Researcher: The surface this minibinder covers, on an SMI1/KNR4 family protein from Flavobacteriaceae, combines a hydrophobic helical patch with loops offering acidic side chains and exposed backbone.

Target: MMTPKMPINKIGEEKWINKLTDFLAEYDVDVESLNFTSKYQLPFDMALYYKNFGGIESSDYMYNLYTPDKFIEIENSDWEFINEYFSDIEKNRFIVFGESPANDPLCLDLKTEEIYLFSHDPIKKEKVFENFTQYLKYEIIETQKLFGDIESDKNEELKYHQEFLGGSNIDYKFRLMKFC

Starting binder: HKLSKEVQDKIEKLIGQIEEQSAKIEKRIERVYKKRGGTLSKSSLEHIDLQIAQSMGYMVYLAKKIIELAEEEAKQ

A model of the two together, with the target as the first chain:
Amino acid sequence: MMTPKMPINKIGEEKWINKLTDFLAEYDVDVESLNFTSKYQLPFDMALYYKNFGGIESSDYMYNLYTPDKFIEIENSDWEFINEYFSDIEKNRFIVFGESPANDPLCLDLKTEEIYLFSHDPIKKEKVFENFTQYLKYEIIETQKLFGDIESDKNEELKYHQEFLGGSNIDYKFRLMKFC
Amino acid sequence: HKLSKEVQDKIEKLIGQIEEQSAKIEKRIERVYKKRGGTLSKSSLEHIDLQIAQSMGYMVYLAKKIIELAEEEAKQ
């Protein structure tokens, strides 16, 4: 088993733009810079990522990431199960910035800067990342798996996600998209 | 029996979402296939299988919603 490459430790570190650009180019991940204007006060790392790499909607990651003009409060979104099962959710708190392969909304908690997945099956709101930097590191690992550059059994996969990403109180089945 | 225009529009939207999910899977397979010289490793196939399973779960959910819409209309 090869250990995943991790080109950056932290968004905003020295030469992080060059390091991430080189990695994304190696895997043909389409990105553009953006003249960023967001109506939401985004976490520093997330705003910095989008300014440099968020000029187009990403469909090359595990999740689809929207451009900032498409970000929307979860309660104002078109997901039918949100209105049905999460109608009491605190307004103006959860901002949808992407979707999973199961078309479930990936959300930023504006209050804590944590990242949640709202799943339609099972019906569940679950924290999946502590912050945007941790989410990006997840996508870096999953990209390498997709292209066959790392291979692991289930235990090895869990170990290196825990080692590189961490996260207390994380349901790793939800983080790894290995539910249902 | 005949569905109302409103229900027909909702069903059409759900069908479009199913088609969109299928297209996303196809694009990802093509991207990896091209990059890896026309081959897919075991790891790549397992990763794609996970995404297919997630997308199929959503497509089944959408199909169930279509059936529910049709059954609800028939009760009226």
């Amino acid at each position: 088993m090869m250990t995943p490459k991790m080109p950056i430790n932290k968004i905003g570190e020295e030469k992080w733009i060059n390091k991430l650009t080189d990695f994304l180019a190696e895997y043909d991940v389409d990105v553009e810079s953006l003249n960023f204007t967001s109506k939401y006060q985004l976490p520093f790392d997330m705003a910095l990522y989008y300014k440099n790499f968020g000029g187009i909607e990403s469909s090359d990651y595990m999740y689809n990431l929207y451009t900032p003009d498409k970000f929307i409060e979860i309660e104002n979104s078109d997901w039918e199960f949100i209105n049905e099962y999460f109608s009491d959710i605190e307004k103006n708190r959860f901002i949808v910035f992407g979707e999973s392969p199961a078309n479930d909304p990936l959300c930023l908690d504006l209050k804590t800067e944590e990242i949640y997945l709202f799943s339609h099956d099972p019906i569940k709101k679950e924290k999946v990342f502590e912050n945007f930097t941790q989410y990006l590191k997840y996508e870096i690992i999953e990209t390498q798996k997709l292209f066959g550059d790392i291979e692991s059994d289930k235990n090895e996969e869990l170990k290196y996600h825990q080692e590189f990403l961490g996260g207390s109180n994380i349901d790793y089945k939800f983080r790894l998209m290995k539910f249902c | 029996h005949k569905l109302s225009k409103e229900v027909q529009d909702k069903i059409e939207k759900l069908i479009g979402q199913i088609e969109e999910q299928s297209a996303k899977i196809e694009k990802r397979i093509e991207r990896v296939y091209k990059k890896r010289g026309g081959t897919l490793s075991k790891s790549s196939l397992e990763h794609i299988d996970l995404q297919i399973a997630q997308s199929m779960g959503y497509m089944v959910y959408l199909a169930k919603k279509i059936i529910e819409l049709a059954e609800e209309e028939a009760k009226q």

Modeller: Two binder helices lie across that surface. Nothing here is measured; structures and binding outcomes are all predictions. Replacements are always in the binder, and the partners they touch are the target's.

Researcher: Binder Gln21, in the first helix, only grazes Pro101 and Asn103. Is Q21R predicted to bind more strongly than the start, or more weakly?

Modeller: Neither; predicted binding is about equivalent, so the start remains the running best. Arginine pairs with Glu99 and hydrogen-bonds to Pro101 and Asn103, without evident benefit.

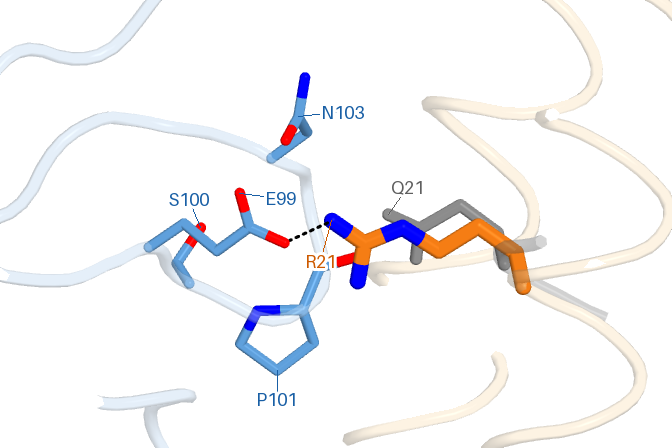
Q21R beside target Glu99, Pro101 and Asn103, with the old side chain gray, the new orange and target residues blue. Here and below, any dashes link polar atoms that lie close in one sampled model; the text follows the consensus of the predictions, so the two can differ.

Researcher: Binder Lys35 bonds to Glu26's backbone, pairs with Asp28 and rests on Phe147. Does K35Q reduce predicted affinity?

Modeller: No, it stays about level. Glutamine keeps the Glu26 and Phe147 contacts, suggesting the salt bridge is dispensable.

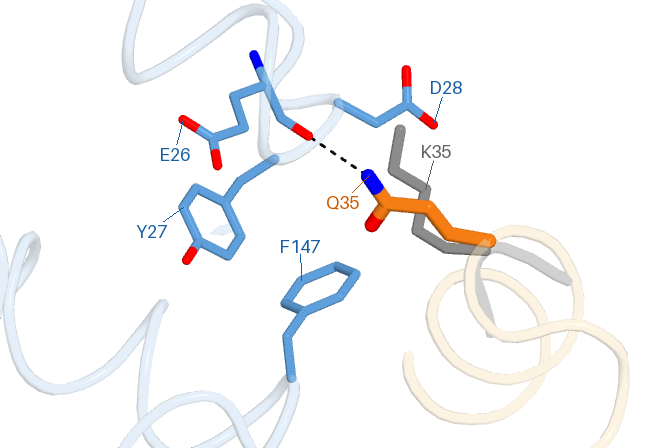
K35Q beside target Glu26, Asp28 and Phe147.

Researcher: In the binder's second helix, Ile48 touches Leu146, Gln51 touches Met62, Gln54 meets Pro101, Ala102 and Met177, and Lys65 skims Glu80. How does I48L+Q51D+Q54E+K65E affect the bound state?

Modeller: It is predicted to be greatly destabilised. Leu48 still meets Leu146, but Asp51 loses Met62, Glu54 loses the Met177 backbone bond, and Glu65 approaches Glu80. Added acids may suit these sites poorly, though none is isolated.

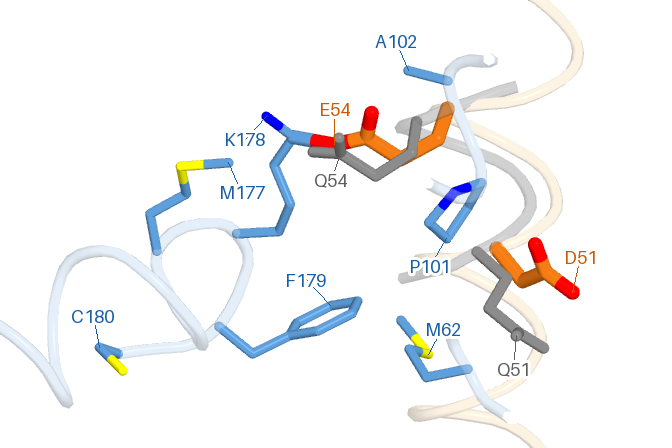
Q51D+Q54E beside target Met62, Pro101, Ala102 and Met177.

Researcher: I48S alone shrinks the side chain lying against target Leu146. Stronger binder or weaker?

Modeller: A weaker one, in the prediction. Serine scarcely reaches Leu146, so lost hydrophobic packing is the likely cause.

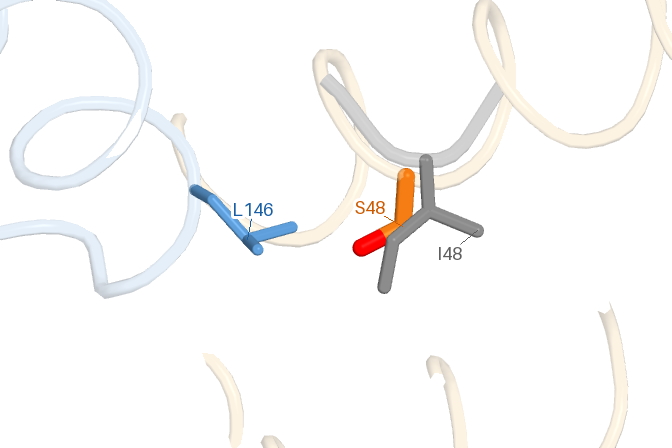
I48S beside target Leu146.

Researcher: Binder Arg31 and Arg36 flank Phe147, pairing with Asp60 and Asp149 respectively; Ser43 bonds to the Lys145 and Ile150 backbone, and Tyr61 touches His120. Does R31I+R36K+S43R+Y61I reduce predicted affinity?

Modeller: Yes, sharply. No reliable bound arrangement emerges, so new contacts are unknown. Losing Arg31's salt bridge may contribute.

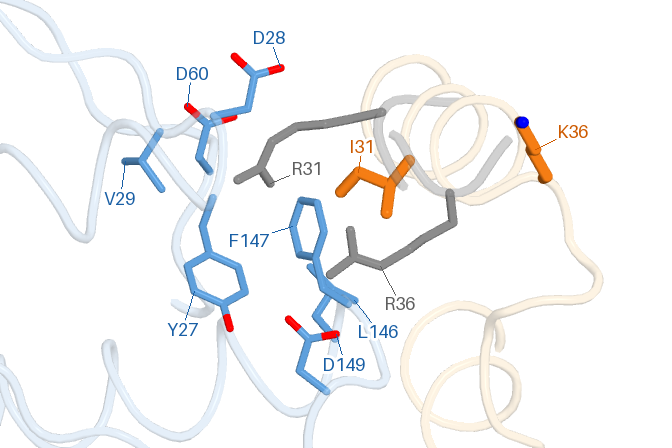
R31I+R36K beside target Asp60, Phe147 and Asp149.

Researcher: Binder Lys24 pairs with Glu99 and Arg36 with Asp149; Ser41, in the loop, brushes Gly148, and Ser55 bonds to Pro101's backbone. What does K24A+R36F+S41P+S55K do to the bound state?

Modeller: The modelled state is severely destabilised, and the binder's placement is uncertain. Removing both charged partners could matter, but blame cannot be apportioned.

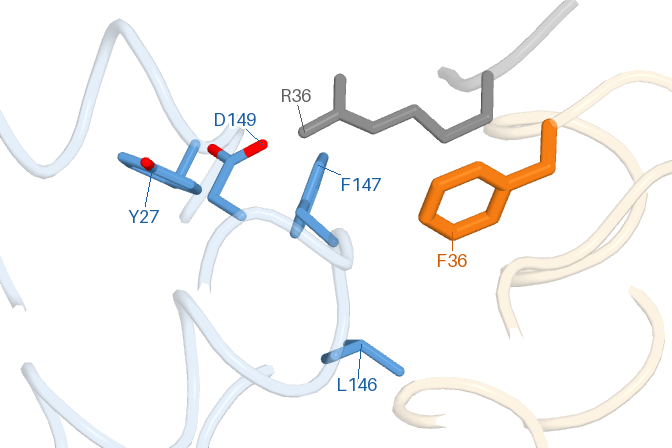
R36F beside target Phe147 and Asp149.

Researcher: Binder Val32 sits against Leu146 and Phe147. Is the V32T design stronger or weaker?

Modeller: Neither; it is expected to bind comparably. Threonine retains only Leu146, while neighbouring polar contacts reshuffle. Its valine-like shape probably suffices.

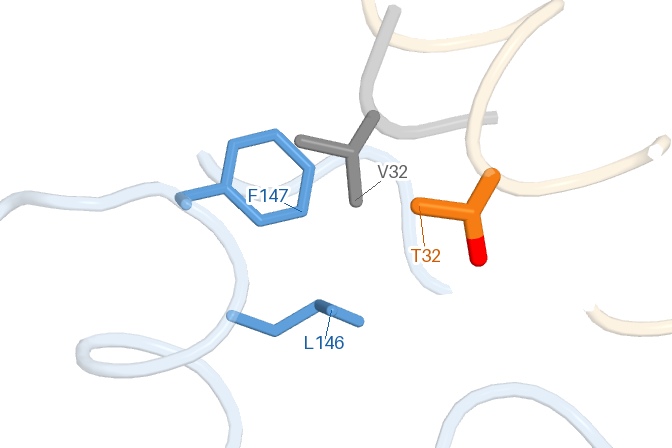
V32T beside target Leu146 and Phe147.

Researcher: Binder Arg28, in the first helix, touches Leu146 and bonds to the backbone of target Ser59 and Tyr61. Does R28Q reduce predicted affinity?

Modeller: No, it raises it, and this design becomes the running best. Glutamine keeps Leu146, while binder Lys24 leaves Glu99 to bond with target Asn64 and the backbone of Tyr61 and Met62. The shorter side chain may make room for that lysine.

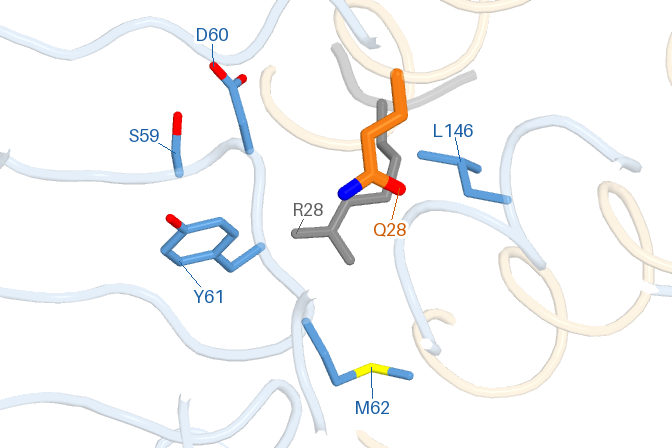
R28Q beside target Ser59, Tyr61, Met62 and Leu146.

Researcher: With R28Q carried forward, binder Lys35 still meets Glu26's backbone and Phe147. How would you characterise K35I's impact on the bound state?

Modeller: A large predicted destabilisation. Isoleucine contacts Leu146 and Phe147 but loses the Glu26 bond, and binder Lys24 loses its backbone bonds. Branching close to the backbone may shift how the helix sits.

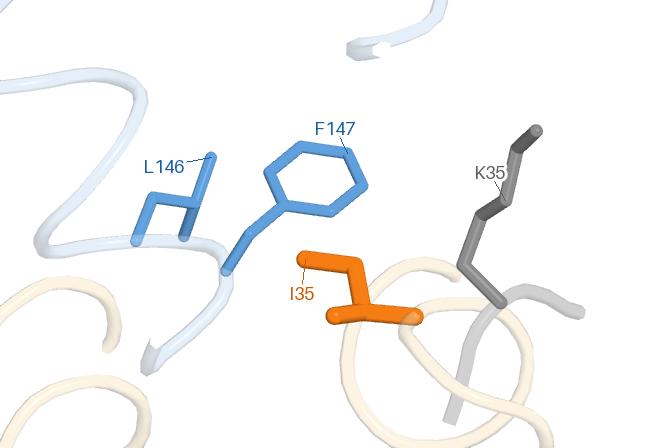
K35I beside target Leu146 and Phe147, with the old binder laid onto the new pose.

Researcher: K24L+Q28V+R31M+Q54E changes residues meeting target Asn64, Leu146, Asp60 and Met177, respectively. Stronger or weaker than the running best?

Modeller: Far weaker by prediction, with no trustworthy docked structure. Stripping hydrogen-bond donors from both helices is a plausible cause.

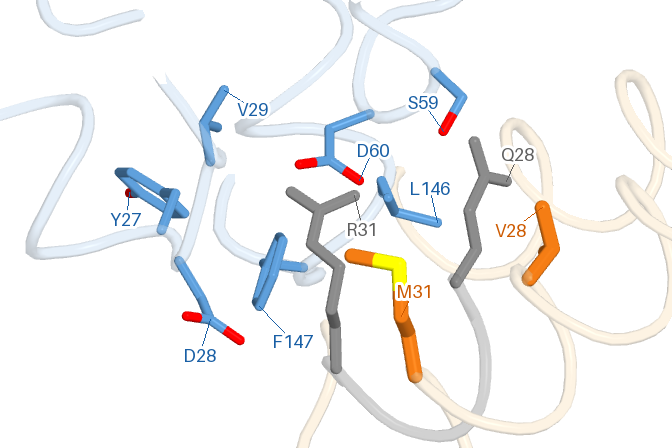
Q28V+R31M beside target Asp60, Leu146 and Phe147, with the variant laid onto the earlier design's pose.

Researcher: Binder Arg36 meets Phe147 and Asp149, His47 hydrogen-bonds to Glu142, Tyr61 touches His120, and Leu62 has no lasting partner. Does R36K+H47K+Y61K+L62E reduce predicted affinity?

Modeller: No, it raises it, and all four enter the running best. Lys36 keeps both partners, Lys47 forms a salt bridge with Glu142 while lying along Met62, Lys145 and Leu146, and Lys61 bonds to His120's backbone. Glu62 stays unengaged. The new polar contacts might help, but no replacement is isolated.

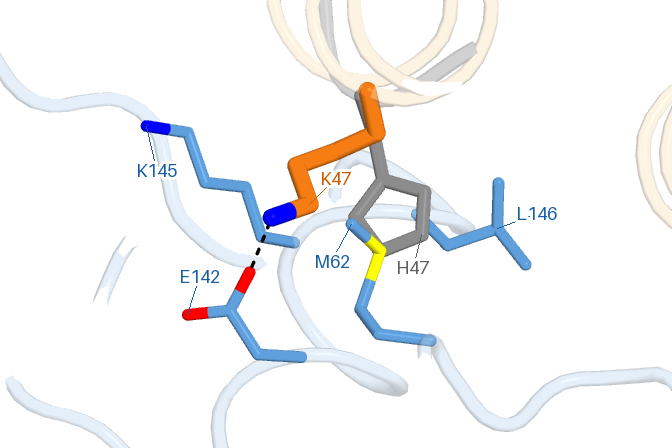
H47K beside target Met62, Glu142, Lys145 and Leu146.

Researcher: In that design, binder Lys13 pairs with Asp78 and Arg31 with Asp60; Ser41 bonds to Glu151 and Gln54 to Met177's backbone. How does K13N+R31M+S41K+Q54W affect the bound state?

Modeller: It is predicted to be much less stable. All those links disappear. Met31 touches Asp28 and Phe147, Lys41 touches Gly148, and Trp54 spreads over Pro101, Phe179 and their neighbours. Apparently this packing cannot replace the polar contacts.

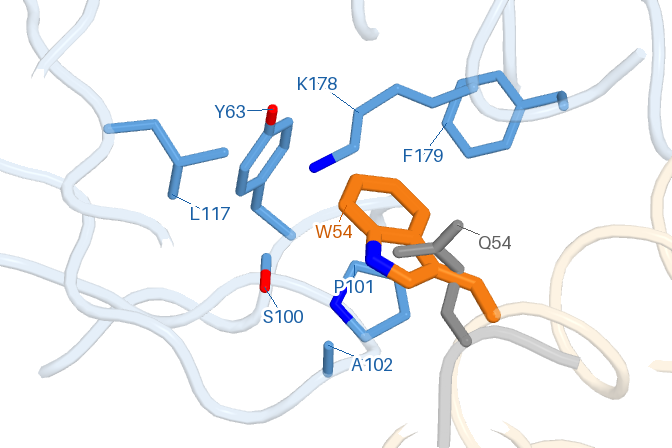
Q54W beside target Pro101, Ala102, Lys178 and Phe179.

Researcher: Binder Ser22 has no persistent contact, while Lys35, Ser41 and Gln54 bond to Glu26, Glu151 and Met177. Is S22T+K35F+S41A+Q54M stronger or weaker?

Modeller: Predicted binding is much weaker, and the design cannot be placed confidently. The new side chains cannot make those hydrogen bonds, which may collectively explain it.

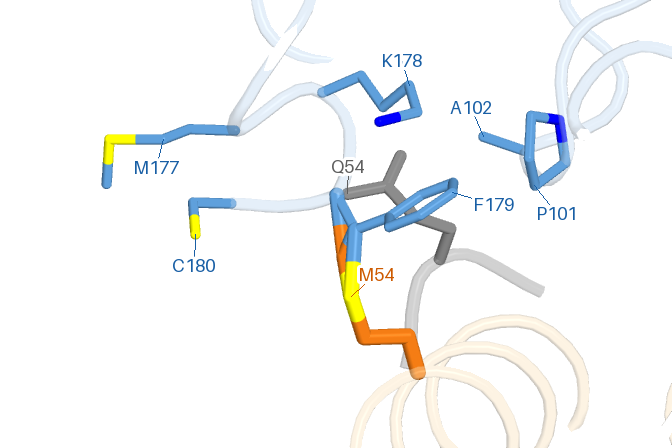
Q54M beside target Pro101, Ala102 and Met177.

Researcher: Binder Gln28, Lys35 and Lys61 bond to the backbone of Ser59, Glu26 and His120, and Lys47 pairs with Glu142. Does Q28K+K35L+K47H+K61Y reduce predicted affinity?

Modeller: No, it leaves it roughly as is, and the running best stands. Lys28 bonds to target Tyr61's backbone, Leu35 contacts Tyr27, Asp28 and Phe147, His47 bonds to Glu142, and binder Tyr61 rests on His120. These substitutes may compensate, so position 35 need not always be polar.

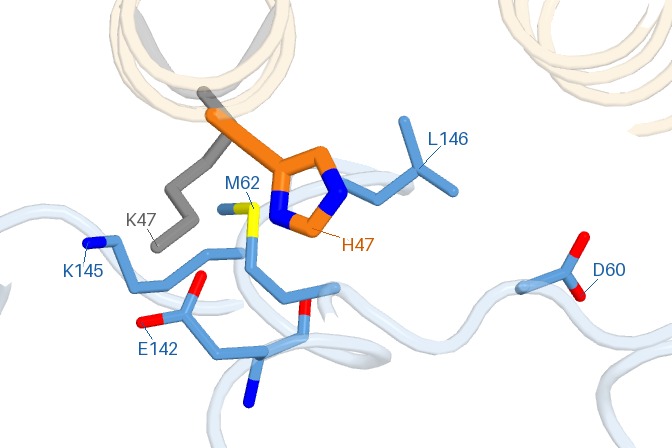
K47H beside target Asp60, Met62, Glu142 and Leu146.

Researcher: Binder Ser41 and Ser43 bond to Glu151, Lys47 pairs with Glu142, and Tyr58 covers Ala102, Asn103 and His120. What is the impact of S41R+S43R+K47H+Y58V on the bound state?

Modeller: Strong destabilisation is predicted. The arginines gain salt bridges to Asp149 and Glu151, and His47 still reaches Glu142. However, Ser43's bonds to the target backbone vanish, and Val58 touches only Ala102 and Phe179. Losing serine's close fit or the aromatic cover could be responsible.

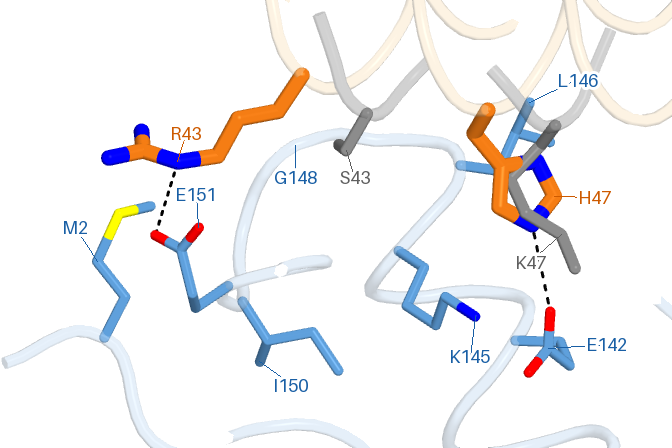
S43R+K47H beside target Glu142, Gly148 and Glu151.

Researcher: Binder Lys5 has no regular partner; Lys36, Lys47 and Lys61 meet Asp149, Glu142 and His120. Is K5E+K36R+K47H+K61Y stronger or weaker?

Modeller: Neither; modelled binding is similar, so the running best stays. Glu5 remains unengaged, and the restored residues reach the same partners. The three lysines therefore seem unnecessary, and contacts don't explain the earlier gain.

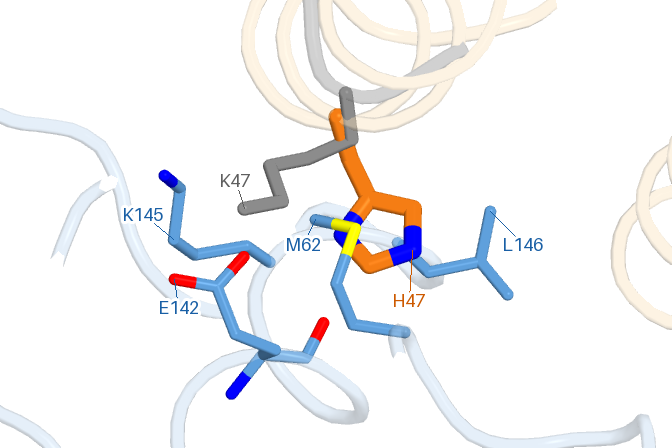
K47H beside target Met62, Glu142, Lys145 and Leu146.

Researcher: Binder Lys24 lies against Ser59 and bonds to target Asn64 and the Tyr61 and Met62 backbone. Does K24L reduce predicted affinity?

Modeller: Yes, greatly. Leucine merely brushes Ser59, and binder Gln28 loses Leu146. Lysine's amino group probably anchors the helix to this loop, which a hydrocarbon cannot do in the same way.

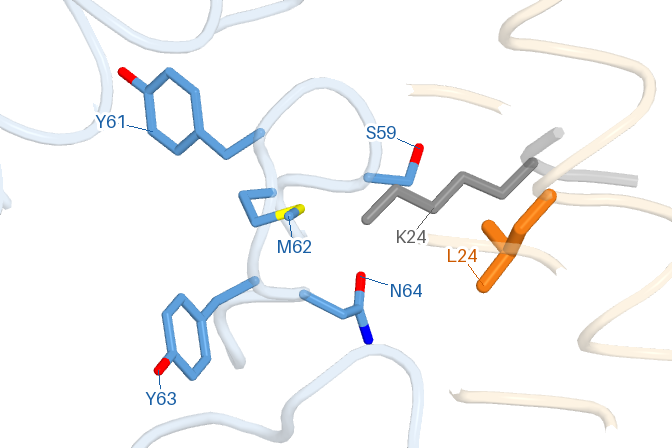
K24L beside target Ser59, Tyr61, Met62 and Asn64.

Researcher: Which design is best overall?

Modeller: The one carrying R28Q+R36K+H47K+Y61K+L62E, predicted to bind far better than the start, with a confidently modelled interface.

Final binder: HKLSKEVQDKIEKLIGQIEEQSAKIEKQIERVYKKKGGTLSKSSLEKIDLQIAQSMGYMVKEAKKIIELAEEEAKQ

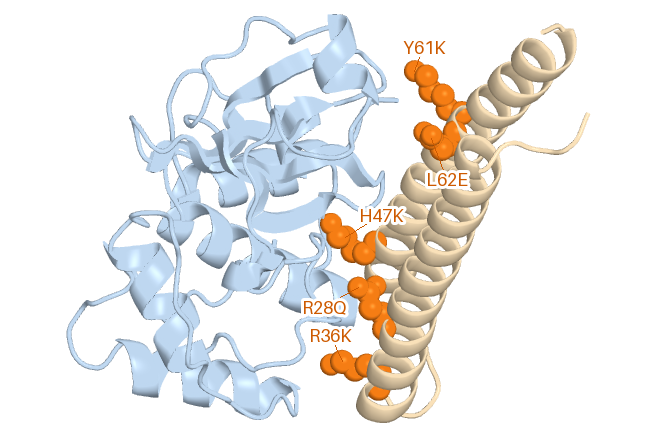
The final complex, with the target pale blue, the binder pale orange and side chains differing from the start as orange spheres.

Researcher: What does this target want from a binder?

Modeller: The predictions favor lysine at binder position 24, donating hydrogen bonds to the target loop around Met62, with glutamine nearby at 28, and a sizeable hydrophobic side chain at 48 against target Leu146. Single replacements support each. Position 32 accepts valine or threonine; at 35, lysine or glutamine serves, but isoleucine is best avoided.

Combined replacements suggest, less firmly, keeping binder Arg31 for target Asp60, small serines at 41 and 43, Gln54 for target Met177's backbone, and aromatic Tyr58. Lysine or arginine fits at 36, lysine or histidine at 47, and lysine or tyrosine at 61. The predictions disfavor adding acids together at 51, 54 and 65, or trading several polar anchors for hydrophobic bulk, and an extra salt bridge alone promises no gain.